The target is Bm3R1, a helix-turn-helix transcriptional repressor from Clostridia, or possibly one domain of it. The binding site is a loop and the helices beside it, where an 82-residue minibinder lays its first strand along the loop's backbone.

Target sequence: MNKEKQVEKRSSILEAAASIFSNKGYPNTKMQDIAEKAGIGKGTIYQYFKSKKHLFQQIIKEGIDLYTIGLKNEIKGYTGLEEILKKIVRFSFSFMEKHGGVLKIIASHHTLIDESMVKWIYDRKTKIINLLSKIIDESTEKIAQNAKDTNLAAYCFFGMMISVIEEKVFHNREFDVEEVSDQLVKIFLYGYM

Starting binder: GEIYLIEFESPSARRAFIASLSEEDKKALGKKNLDDEDDNVVVLSEKRWEIIKEAMEKKLGDKYSDLELMAKIAAYGSKLSQ

Computed backbone of the complex, before any changes:
């Protein structure tokens, strides 16, 4: 099987797995269920993934990479800082809601995220924070002449956003995403008045 | 002001684009863009964009809208990295 067909097969398996995990949960899902949904033999799935745990970890890694790609695609081009931040919040809400099933499994099965995964996830988060820091830095002509740490500002923005998204995803709180996005961005840029 | 975000196909394409610039034009990118080795985006203030736009239109021999030129810069980086 050539390299292109192997990549396509791997992606197909990951999609099938994410669907089944989201519907049946992690403990109730068997590798055989995933192979059947992907249209492949039991032995074939093990050529791609060592175990159910390994497969789930790859779903997480692919999800984080897809988030980063989608985020950059959403904000490429040119516009102002406020609009870029609103795009980031709206995209992030949509993305995290779409992947809520996987996120809930992570929250209830901590052992699926081992030490190497924690490091990998942290490295990816750092890349997103650096991108946000660059965006803020290039927009900050003199917004806060005494606030020199755009990296800190990026961490704060990301933290504010994630906290609110967690309320929607884990606690089923209904939000008007447009309104919440507007309010989050205004709080970040202008403070609470 | 406007913020210009150019997404390259890969970090290699971004590095190739930056390497193709004169030393003067590299200065216009700013420290954070020059310090990023493994990123595939360039982020420019409007002031920095106007400098890069002028340099690239001179190199390409034509005038373009902002979006057109941003797309051409990304494609140029991809071509150079092949």
């Amino acid at each position: 099987m050539n390299k292109e067909k192997q990549v396509e097969k791997r992606s197909s398996i990951l999609e099938a797995a994410a669907s089944i995990f989201s519907n049946k949960g992690y403990p109730n899902t068997k590798m055989q269920d995933i192979a059947e949904k992907a249209g492949i033999g039991k032995g074939t799935i093990y050529q791609y993934f060592k175990s159910k745990k390994h497969l789930f970890q790859q779903i997480i890694k692919e999800g984080i990479d897809l988030y980063t790609i989608g985020l950059k695609n959403e904000i490429k081009g040119y516009t102002g800082l406020e609009e870029i931040l609103k795009k980031i919040v709206r995209f992030s809400f949509s993305f995290m809601e779409k992947h809520g099933g996987v996120l809930k499994i992570i929250a209830s099965h901590h052992t699926l995220i081992d030490e190497s995964m924690v490091k990998w996830i942290y490295d990816r988060k750092t890349k997103i924070i650096n991108l946000l820091s660059k965006i803020i830095d290039e927009s900050t002509e003199k917004i806060a002449q005494n606030a020199k740490d755009t990296n800190l500002a990026a961490y704060c923005f990301f933290g504010m956003m994630i906290s609110v998204i967690e309320e929607k995803v884990f606690h089923n709180r209904e939000f008007d995403v447009e309104e919440v996005s507007d309010q989050l961005v205004k709080i970040f840029l202008y403070g609470y008045m | 002001g406007e913020i210009y975000l150019i997404e390259f196909e890969s970090p290699s394409a971004r590095r190739a684009f930056i390497a193709s610039l004169s030393e003067e034009d590299k200065k216009a990118l700013g420290k954070k863009n020059l310090d990023d080795e493994d990123d595939n985006v360039v982020v420019l203030s409007e002031k920095r964009w106007e400098i890069i736009k002028e340099a690239m239109e001179k190199k390409l021999g034509d005038k373009y809208s902002d979006l057109e030129l941003m797309a051409k810069i990304a494609a140029y980086g991809s071509k150079l990295s092949q």

On the target, the loop runs from K76 to G80, and the neighbouring helices carry hydrophobic residues such as I75, I84 and I135 alongside charged ones such as K72, K134 and E138. All structures and outcomes here are computed predictions, plausible but untested by experiment. Each mutant is built from and compared with the reference, the best design up to that point. Mutations always refer to the binder.

## Mutant 1: S45D

What happens to binding when the binder carries S45D? It is predicted to deteriorate.

S45, on the binder's second strand, rests against the target's E138 and hydrogen-bonds to it through its backbone. Aspartate keeps both contacts but sets one negative charge beside another, and that repulsion probably explains the loss.

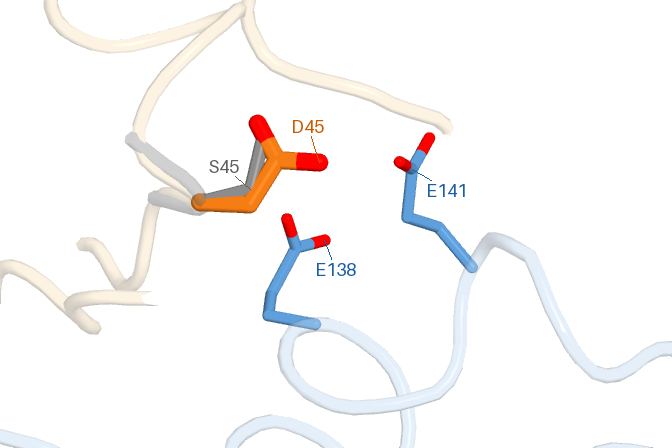
S45D near the target's E138 and E141, with the old side chain gray, the new one orange and target residues blue. Here and below, any dashes link polar atoms that lie close in one sampled model; the description keeps to bonds found in a majority of the models.

## Mutant 2: K32Q

Does the K32Q mutant bind less or more avidly than the reference? About equally, by prediction.

K32, in the binder's third helix, hydrogen-bonds to the target's S133 and T150 and lies against K134 and D137. Glutamine keeps the packing and bonds instead to D137 and the K134 backbone, apparently an even trade.

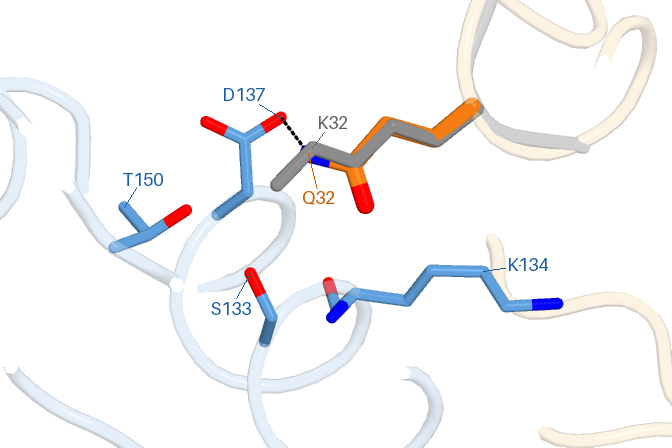
K32Q with the target's S133, K134, D137 and T150.

## Mutant 3: E2H and K32M

Do E2H and K32M together make a weaker binder? No, predicted binding is about unchanged.

In the binder's opening loop, histidine still lies against the target's Y78 and T79 but lacks glutamate's hydrogen bond to the T79 backbone. M32 makes no lasting contact. Elsewhere, the binder's D38 gains a salt bridge to K127, while D36 and D39 lose theirs to K134 and K72, and E7 leaves K76. These polar contacts seem dispensable or interchangeable.

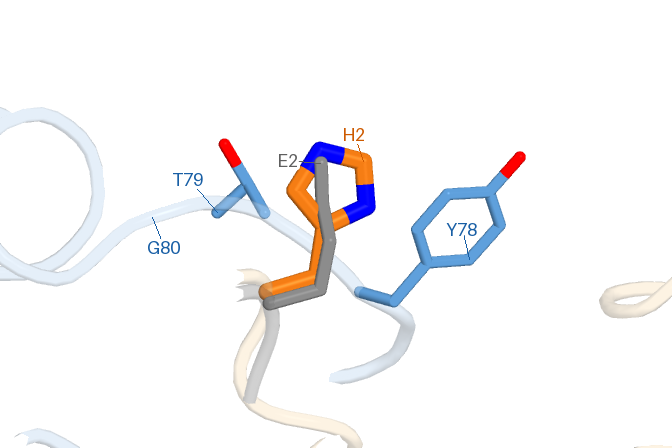
E2H with the target's Y78, T79 and G80.

## Mutant 4: E2H and S45T

For binding, is E2H with S45T an upgrade or a downgrade? A large predicted downgrade.

H2 behaves as before, T45 keeps serine's contacts with the target's E138, and the binder's L5 gains contact with I135. None of this explains the drop. Since E2H was tolerated in mutant 3, suspicion falls on threonine's extra methyl group, though S45T is not tested alone.

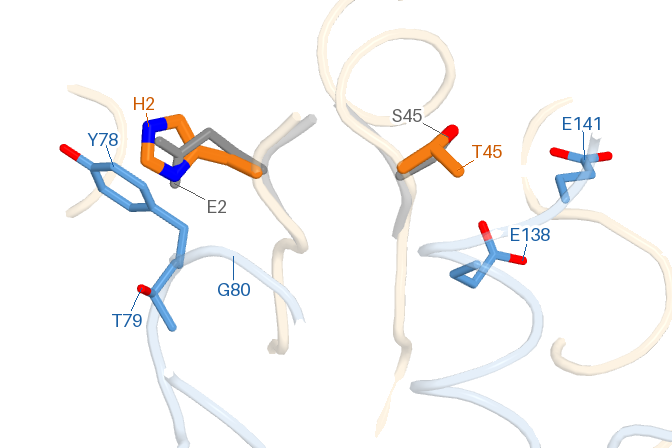
E2H and S45T with the target's Y78, T79 and E138.

## Mutant 5: E2S and K32R

True or false: E2S with K32R strengthens binding. False; predicted binding is essentially unchanged.

The short S2 only grazes the target's Y78 and T79. R32 keeps lysine's hydrogen bonds to S133 and T150, adds one to the S133 backbone, and packs against S133 rather than D137. Either both changes matter little or they cancel.

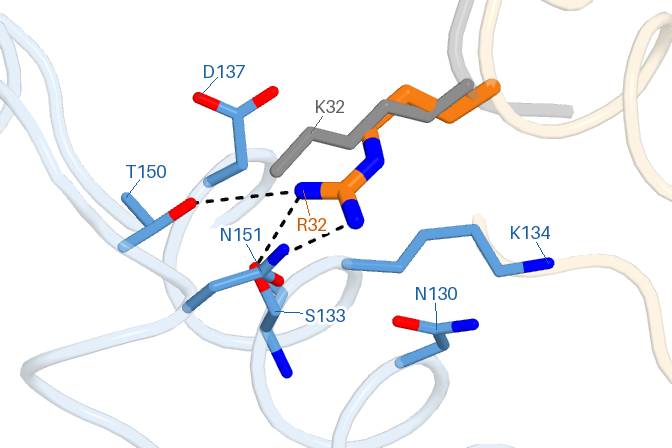
K32R with the target's S133, K134, D137 and T150.

## Mutant 6: I3S

How does binding respond to I3S? It is expected to deteriorate sharply.

I3, on the binder's first strand, pairs its backbone with the target's T79 and nestles against L81, I84 and S139. With serine, the binder cannot be placed on the target with confidence. A small polar side chain presumably leaves this largely hydrophobic patch uncovered, removing an anchor.

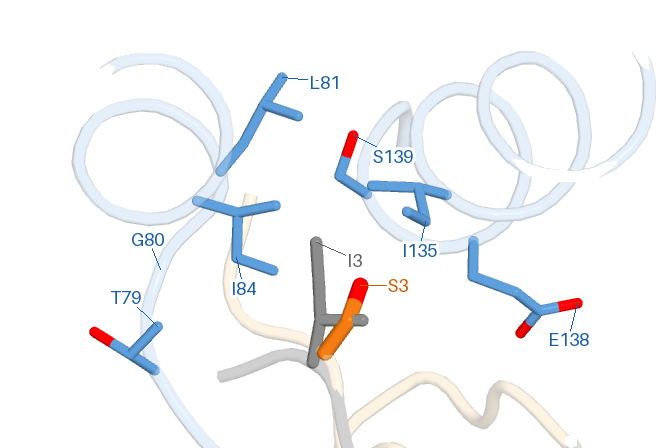
I3S, laid onto the reference's pose, with the target's T79, L81, I84 and S139.

## Mutant 7: L5I

Would you expect the L5I mutant to bind less or more avidly? More avidly, according to the prediction.

Further along the first strand, L5 touches the target's I75 and K76 and pairs its backbone with G77. Isoleucine keeps all this and also reaches I135. Its branched shape, well suited to strands, probably fits the hydrophobic surface more snugly. L5I joins the reference.

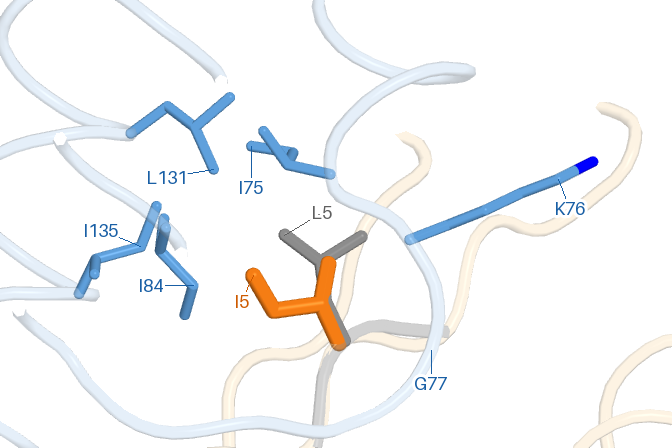
L5I with the target's I75, K76, G77 and I135.

## Mutant 8: E7L

Does E7L weaken the binder? No, it is predicted to bind more strongly.

In the current reference, E7 on the first strand touches the target's K76 and forms a salt bridge with it. Leucine gives up the bridge but packs against K72, N73 and K76, and the binder's V41 gains contact with L131. Lysines have long hydrocarbon stems, and covering them may be worth more than a charge pair. E7L is kept.

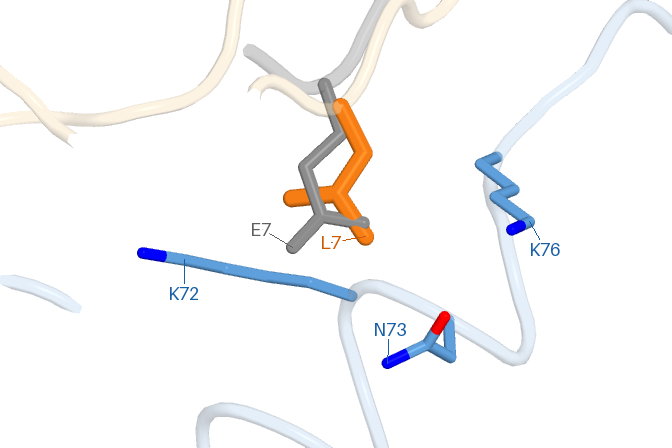
E7L with the target's K72, N73 and K76.

## Mutant 9: E2L and K32N

Is E2L with K32N an upgrade or a downgrade for binding? A predicted upgrade.

L2 lies against the target's Y78 and T79 as glutamate did, but offers the tyrosine ring a hydrophobic partner. N32 trades the bonds to S133 and T150 for one to D137 and another from its own backbone to K134. The binder's S45 loses a hydrogen bond to E138, though its backbone bond remains. Either mutation could account for the gain, and both enter the reference.

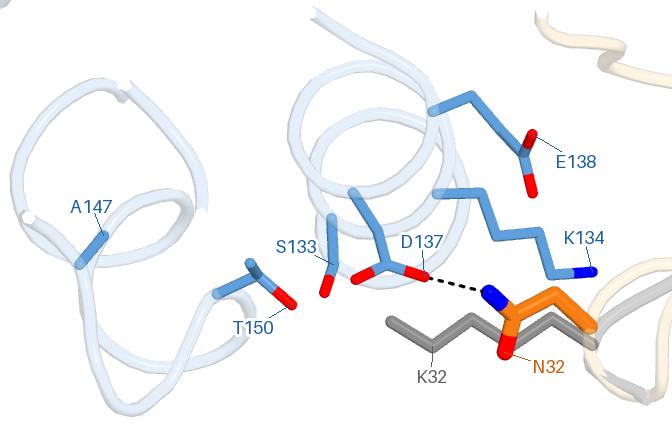
K32N with the target's S133, K134, D137 and T150.

## Mutant 10: I3L and I5K

True or false: I3L with I5K strengthens binding. False; predicted binding gets much weaker.

L3 keeps isoleucine's contacts and adds the target's E138. K5 gains hydrogen bonds to T79 and the backbones of I75 and G77, but packs against I84 instead of I75, K76 and I135. The binder's N32 loses its bond to K134, and S45 stops packing against E138. A charge amid hydrophobic residues is the likelier cause, although I3L may contribute.

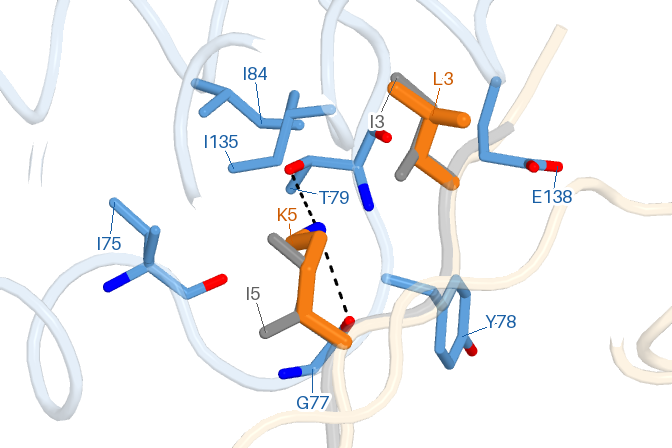
I3L and I5K with the target's I75, G77, T79, I84 and I135.

## Mutant 11: L44R and M70T

What becomes of binding with L44R and M70T? It is predicted to fall steeply.

On the second strand, L44 hardly reaches the target's E138, whereas arginine forms a salt bridge with it. In the binder's fifth helix, threonine nearly loses methionine's contact with G77, and L67 comes away from Y78. Poorer packing over the target loop may outweigh the new bridge, but arginine could also disturb the binder's own fold.

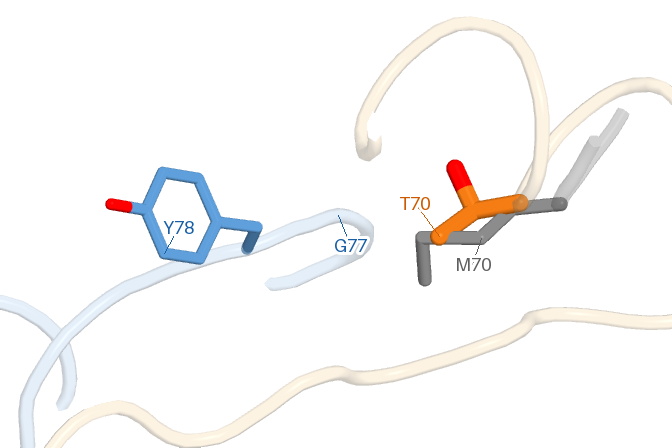
M70T with the target's G77 and Y78.

## Mutant 12: I5D

Is the I5D mutant the less or the more avid binder? Far less avid, by prediction.

Aspartate retains the backbone pairing with the target's G77 and the contact with K76, but loses I75 and I135. The binder's S45 also stops packing against E138. Backbone pairing seems insufficient when a short, charged side chain faces hydrophobic residues.

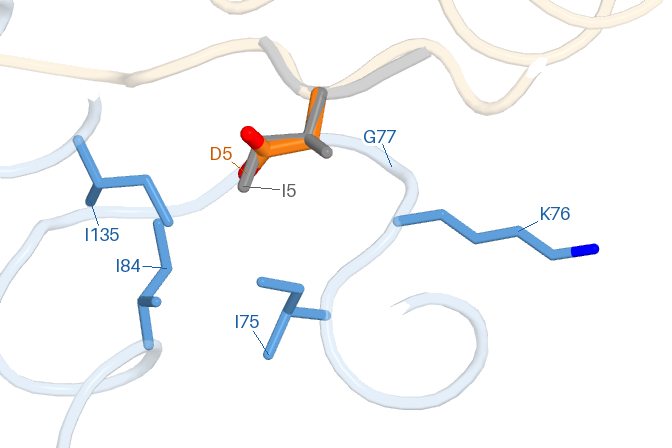
I5D with the target's I75, K76, G77 and I135.

## Mutant 13: L67I and M70L

Do L67I and M70L make this a weaker binder? No, modelled binding stays about level.

Both sit in the fifth helix. I67 only brushes the target's Y78, where leucine packed against it, while L70 covers G77 as methionine did. This suggests that close contact from position 67 is not essential. The reference stays as it is.

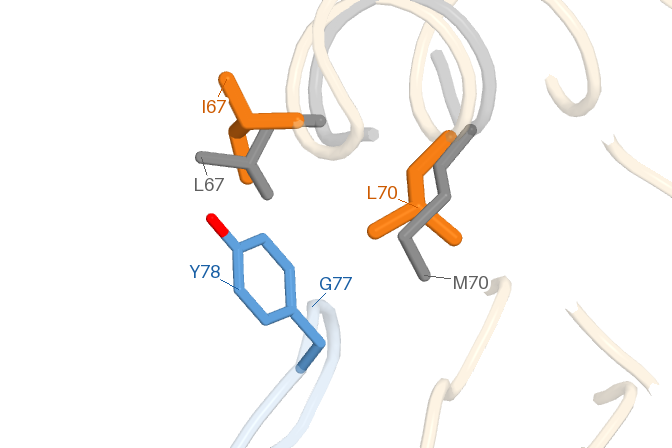
L67I and M70L with the target's G77 and Y78.

## Mutant 14: L7S and M70L

For binding, is L7S with M70L a step up or down? A predicted step down.

S7 touches only the target's K76, giving up K72 and N73. L70 still covers G77, though the binder's L67 loses Y78. Mutant 13 tolerated M70L and a looser hold on Y78, so the reduced packing at position 7 is the more probable cause.

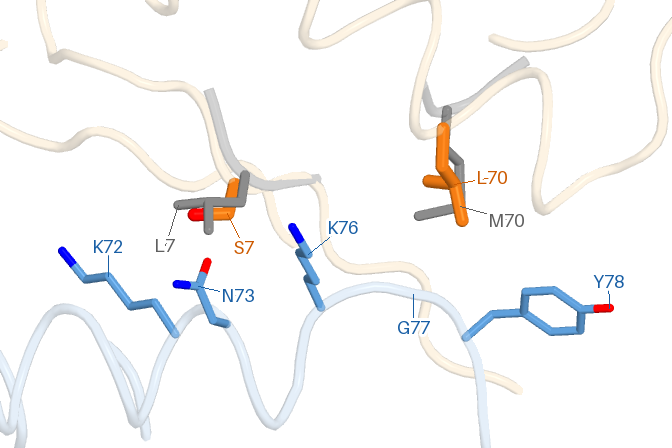
L7S and M70L with the target's K72, N73, K76 and G77.

## Mutant 15: I5W

True or false: I5W strengthens binding. False; predicted binding gets weaker.

Tryptophan keeps isoleucine's contacts, adds the target's K72 and L131, and hydrogen-bonds to the K72 backbone. However, the binder's S45 stops packing against E138. The bulky ring may nudge the binder out of position, so touching more residues need not mean fitting better.

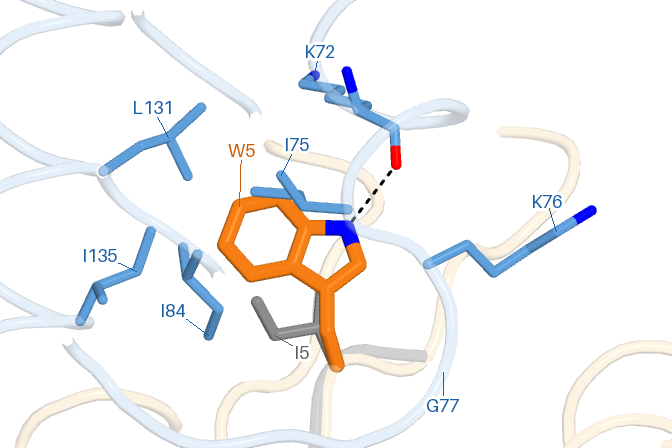
I5W with the target's K72, I75, K76, L131 and I135.

## What this target wants

The best design is mutant 9, which carries E2L, L5I, E7L and K32N. It has a confidently modelled interface and is predicted to bind far better than the starting binder.

Final binder: GLIYIILFESPSARRAFIASLSEEDKKALGKNNLDDEDDNVVVLSEKRWEIIKEAMEKKLGDKYSDLELMAKIAAYGSKLSQ

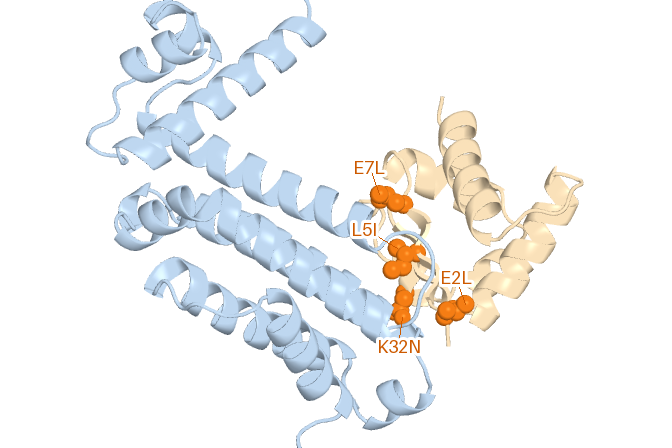
The final complex, with the target pale blue, the binder pale orange and side chains that differ from the start as orange spheres.

The predictions favor a hydrophobic first strand whose backbone pairs with the target's G77 and T79. They prefer isoleucine at binder position 3, against L81, I84, I135 and S139; isoleucine at 5, against I75 and I135; and leucine at 7, across K72, N73 and K76.

Around that strand, they favor serine at 45 beside the target's E138, and methionine or leucine at 70 over G77. Binder positions 2 and 32 accept varied side chains, with leucine and asparagine the best pair tried.

They argue against serine at 3, charge or excess bulk at 5, and a negative charge at 45, and less certainly against serine at 7, threonine at 45, and L44R with M70T. Overall, the predictions favor well-fitted hydrophobic packing over added hydrogen bonds or salt bridges.